Interviewer: The target is a putative pterin-4-alpha-carbinolamine dehydratase from Streptosporangiales.

Target sequence: MSDLLTPEQVAQFLQDVEGWDGGPERISRTVVVPEAELEDLIARVMEAADHIDHHPAVEREGDHVTFVNWTHSAGGVTVLDFELARQINAILAGADPSA

Starting minibinder: SPLSPEEEELYRYLEDLFRRDPGAFFKLLKYAMLFSKDPDARRVRRILMAVFRANQEEYYRRKREEEARQ

Predicted structure:
């Protein structure tokens, strides 16, 4: 309950995570990666998600992958969804997601 | 990568806070992320996440136990 972000807070946080969009029910980012690298990318994302016990939904179509973040126990987007988004962005940039 | 003595003290304080009042802990994380351009806020966010990572198993175990009692 105290975890849920208001629509205004979600809009504000979206300014800080490049490539992410959405609203209070879910946020998402779609990226284009070579199909040969897709499974490794998803594995690295899921490893980071395991460390914080907070996982994205992953939708795949060809060389497109979409990460969708929301907190089902809260019924919407929480700060952990944005921390996950930050870590996914770090992975995409070749950086340490735990930094 | 090792925590400074001041960072270790903050870590222990935040760990105690997380165990006693997870709501307040997550409110602090939210504030640290709102000020993400401030280097001090980014440092606090990293420490908050280190605390969370180290304590998340116990936190979620307790939440599951609470749900089972309801």

Designer: All structures and binding outcomes here are computed, and none has been tested experimentally.

Interviewer: What does M49W do to the binder?

Designer: It makes binding far less likely, by the model. M49, on helix 3, rests against target E83, whereas the mutant has no reliable placement. A rigid indole may not fit where flexible methionine does.

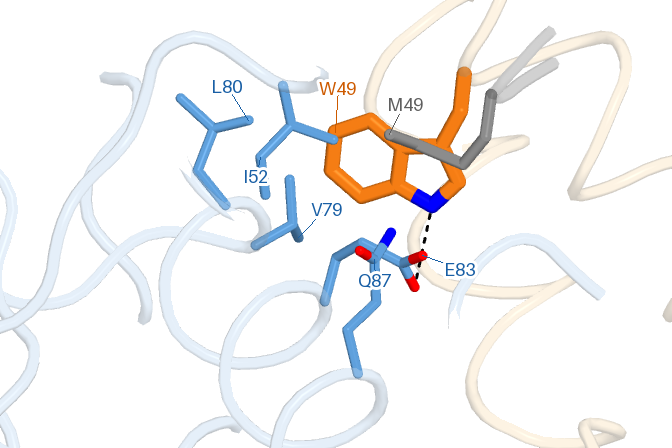
M49W near target I52, L80 and E83, with the old side chain gray, the new one orange and target residues blue. These views use one predicted model apiece and draw its polar contacts as dashes; the text counts only contacts that most of the models share.

Interviewer: And M33L, on helix 2?

Designer: This is expected to be a much stronger binder, and becomes the best design so far. M33 touches target F13, V79 and F82. Leucine keeps F13 and trades the others for E83, while binder K30 reaches V79. Its compact shape may seat the helix better.

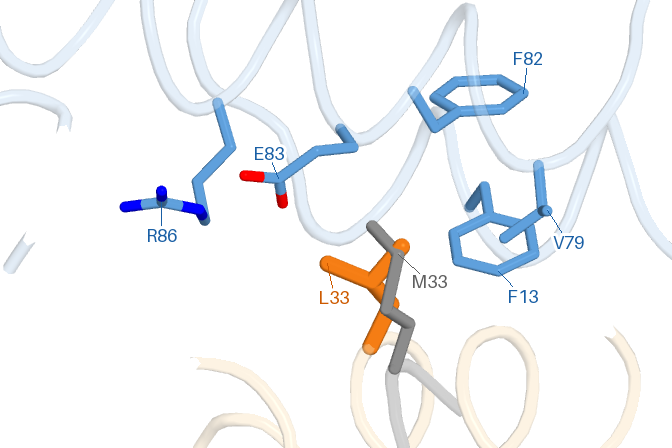
M33L beside target F13, V79, F82 and E83.

Interviewer: What about L33Y?

Designer: The model finds it far less likely to bind. Leucine's fit against target F13 and E83 gives way to an uncertain complex, perhaps because tyrosine's ring is too bulky.

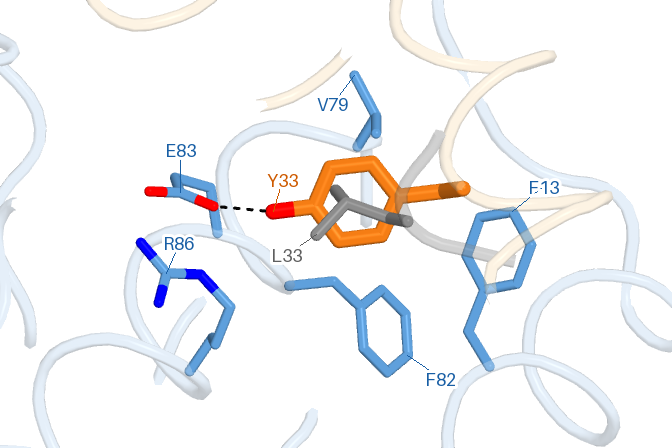
L33Y beside target F13, F82 and E83.

Interviewer: How does Y59R/R62L/E67L fare?

Designer: A stronger binder is expected, so these helix 4 changes carry forward. Y59 only grazes target M1, and none of the new residues makes a lasting contact, though binder Q56 now meets target D53. The contacts explain little, and no single change can take the credit.

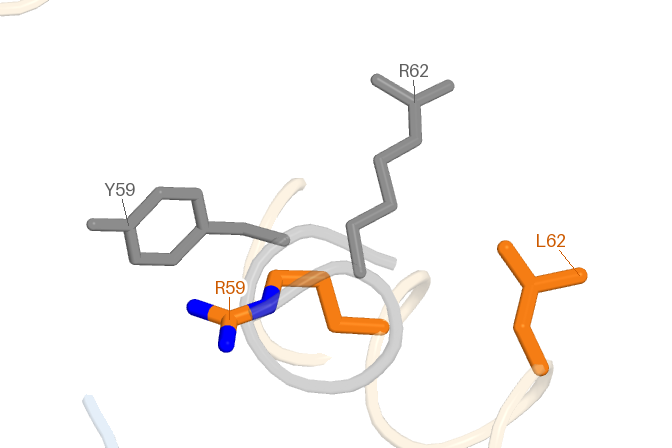
Y59R and R62L, with the old binder overlaid on the new pose.

Interviewer: What happens with R46L?

Designer: Binding becomes much less likely, by the model, with no dependable pose. R46, on helix 3, only brushes target S98 and A99, which hardly explains so large an effect. Its positive charge might suit the target's C-terminus.

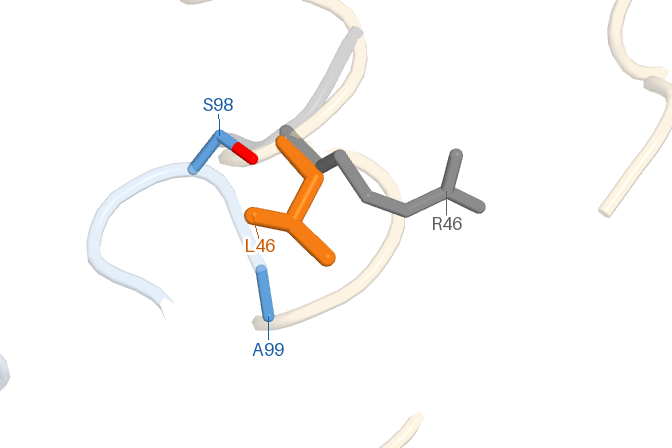
R46L overlaid on the earlier pose, near target S98 and A99.

Interviewer: And P22D/F26Q/R45W?

Designer: It is expected to be a far weaker binder, and cannot be placed with confidence. Beforehand, P22 skims target M1, F26 lies against target M1, S2, V79 and L80, and R45 leans on target R86 and hydrogen-bonds to the A99 backbone. Losing the hydrophobic ring or that bond could matter, but the effects are inseparable.

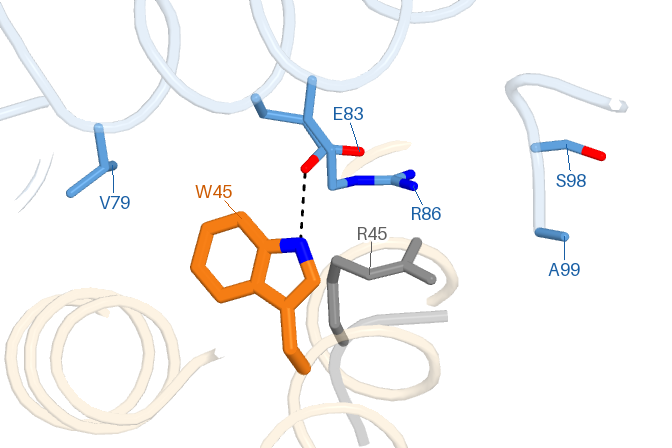
R45W near target E83, R86 and A99.

Interviewer: What does Q56P do?

Designer: By the model, it is more likely to bind, and is now the best design so far. Q56's contacts with target I52 and D53 disappear, but binder E66 and Q70 gain hydrogen bonds to target S73. Proline restricts the backbone and may angle helix 4 toward that serine.

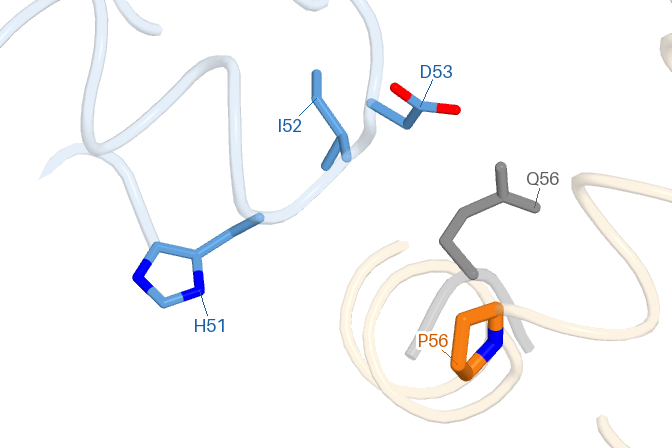
Q56P near target H51, I52 and D53.

Interviewer: How about F26V/L33P/L34Q?

Designer: A much weaker binder is expected, with no convincing pose. All three originals lie on helix 2, with F26 against target M1, S2 and L80, L33 against F13 and E83, and L34 against Q12 and F13. The changes shrink this hydrophobic face, and a mid-helix proline could also distort it.

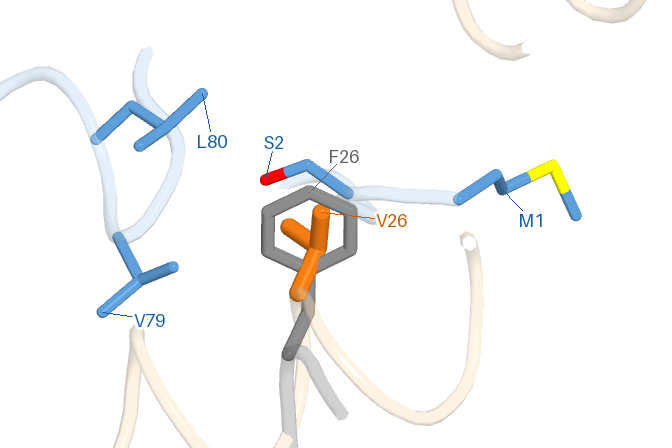
F26V overlaid on the earlier pose, near target M1, S2, V79 and L80.

Interviewer: And L67E?

Designer: It is about as likely to bind, by the model, so L67 stays. Either side chain touches target S73, and binder P22 gains a backbone hydrogen bond to target M1. Position 67 seems not to need a hydrophobic residue.

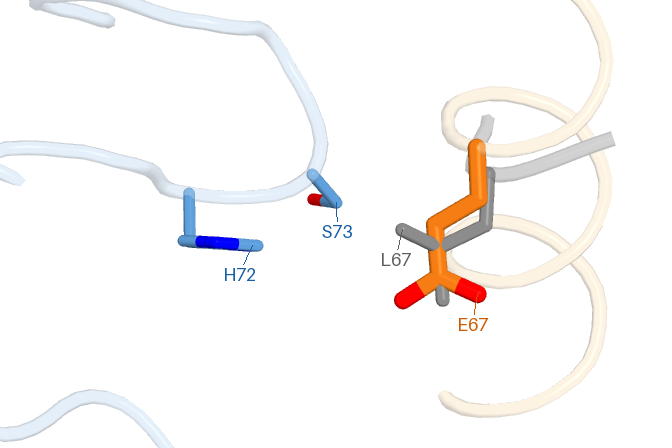
L67E beside target H72 and S73.

Interviewer: What comes of R45L?

Designer: The mutant is expected to be a far weaker binder, and its position is unresolved. R45, on helix 3, sits against target R86 despite their like charges and bonds to the A99 backbone. Leucine's side chain cannot donate that hydrogen bond, which may outweigh any relief from repulsion.

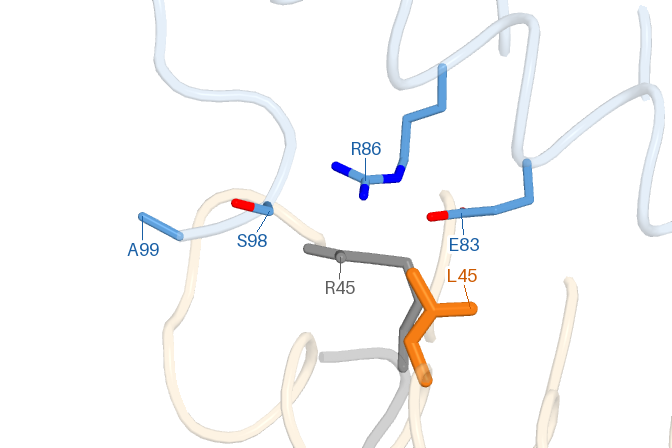
R45L near target E83, R86 and A99.

Interviewer: What about K30D?

Designer: The model makes it far less likely to bind and finds no trustworthy pose. K30 lies against target F13 and V79, probably using its long hydrocarbon stem. Aspartate is short and would bring a charge close to that hydrophobic patch.

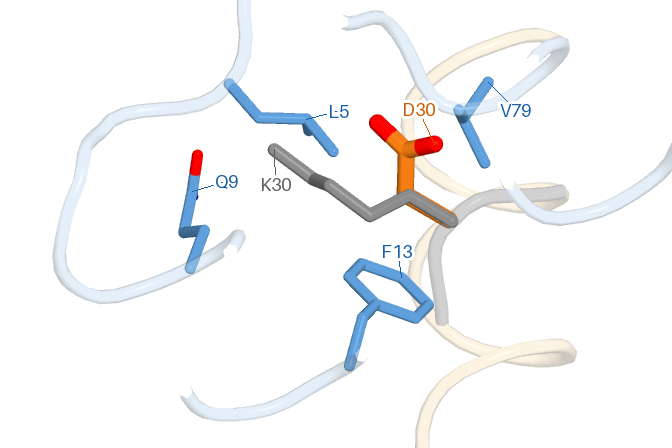
K30D overlaid on the earlier pose, near target L5, F13 and V79.

Interviewer: And restoring tyrosine with R59Y?

Designer: That is expected to be a much weaker binder. R59 only brushes target H51, I52 and D53. Y59 hydrogen-bonds to target D3, and binder K63 forms a salt bridge there, but binder F26 loses target M1 and S2, and binder E66 loses its bond to S73. The binder seems to shift, giving up more than it gains.

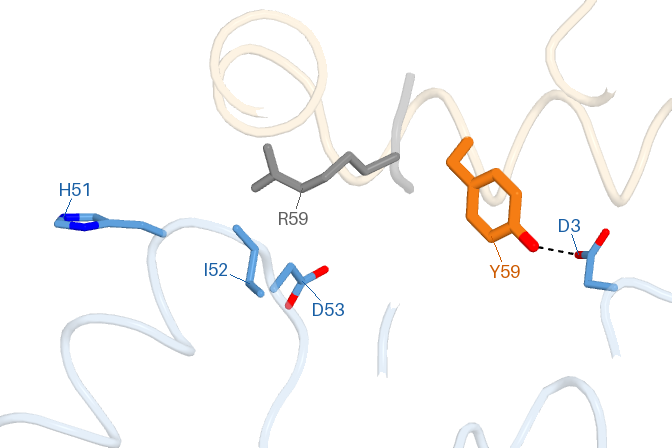
R59Y near target D3, H51, I52 and D53.

Interviewer: How does L33F/L34Y/R45Y do?

Designer: It is much less likely to bind, by the model, and has no well-defined pose. Rings replace both leucines against target F13 and the arginine bonded to target A99. Crowding is plausible, as with L33Y, but no one change can be blamed.

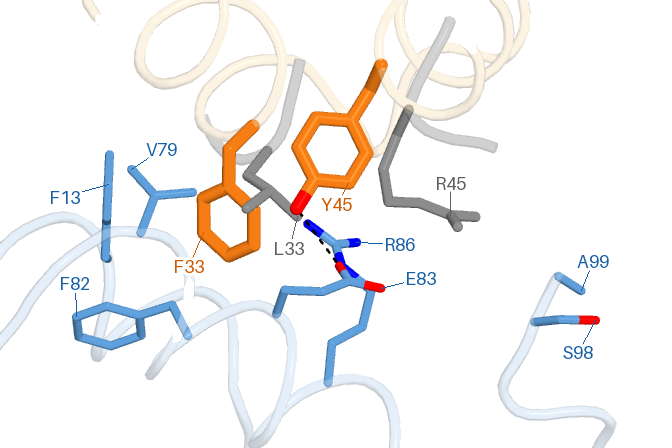
L33F and R45Y near target F13, E83, R86 and A99.

Interviewer: What does R59D give?

Designer: A far weaker binder is expected. Aspartate makes no lasting contact, and binder E66 and Q70 lose target S73, although binder R45 gains a salt bridge to target E83. With the tyrosine result, this suggests that a positive charge near target D53 helps position helix 4.

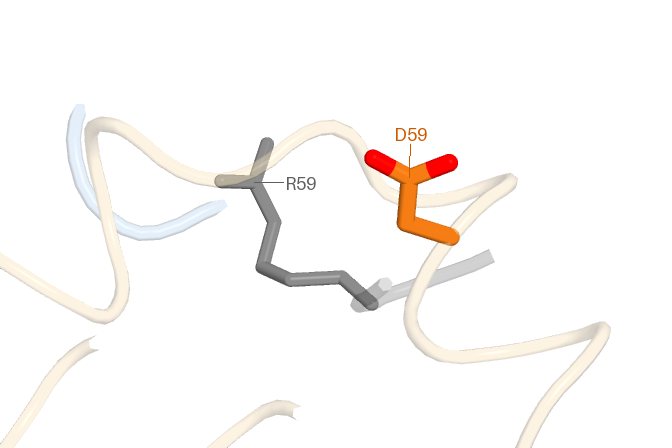
R59D, with the old binder overlaid on the new pose.

Interviewer: And F26I/L33M/K63R?

Designer: Predicted binding is essentially unchanged, so none is kept. I26 only grazes target V79 and L80, and R63 loses lysine's salt bridge to target D53. However, M33 adds target V79 and F82, and binder R45 pairs with target E83. Gains may offset losses, and methionine at 33 appears workable in this combination.

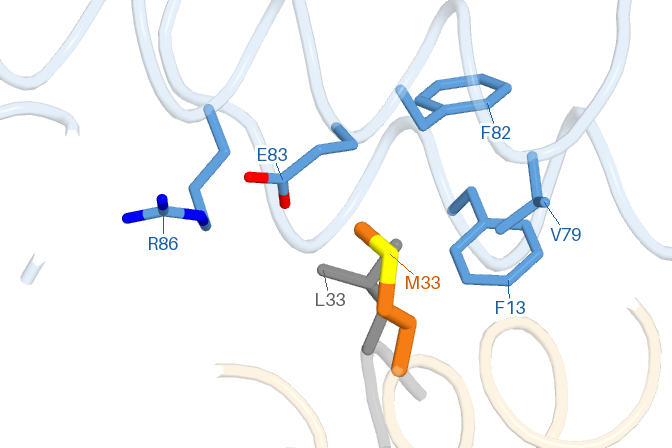
L33M beside target F13, V79, F82 and E83.

Interviewer: What about F52L, on helix 3?

Designer: By the model, binding is far less likely. F52 presses against target I52 and L80, while leucine scarcely reaches L80. Binder R59 gains hydrogen bonds to the target's I52 and D53 backbone, and binder R45 a salt bridge to E83, but these apparently cannot replace the ring's hydrophobic contact.

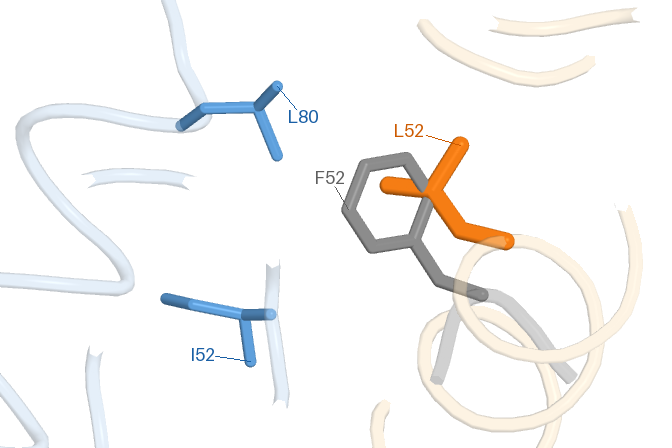
F52L beside target I52 and L80.

Interviewer: Which design is best overall?

Designer: The one carrying M33L/Q56P/Y59R/R62L/E67L, which is expected to be a much stronger binder than the start.

Its sequence: SPLSPEEEELYRYLEDLFRRDPGAFFKLLKYALLFSKDPDARRVRRILMAVFRANPEERYRLKREELARQ

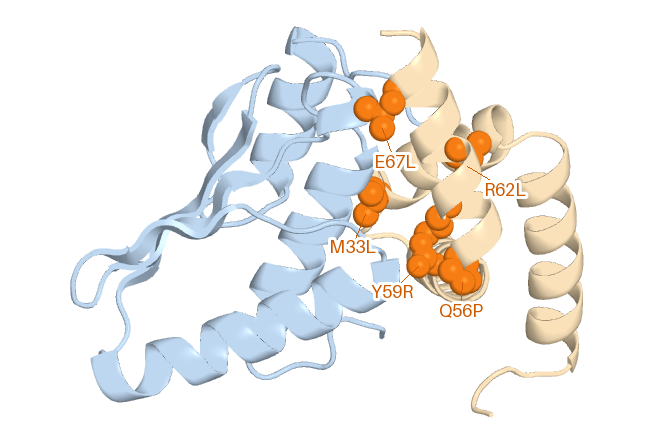
The final complex, with the target pale blue, the binder pale orange and changed side chains as orange spheres.

Interviewer: What does this target want from a binder?

Designer: The predictions favor a close-fitting, largely hydrophobic face over target F13, V79, L80 and I52. On binder helix 2, that means F26, L29, long-stemmed K30, L33 and L34, though 26 and 34 are only changed alongside other positions. On helix 3, they favor flexible M49, aromatic F52, and arginines at 45 and 46 near target A99. Further along, they favor P56, positive R59 and K63 near target D53, and polar E66 and Q70 bonding to target S73.

They disfavor bulky rings at binder positions 33 and 49, aspartate at 30, tyrosine or aspartate at 59, and leucine at 45, 46 or 52.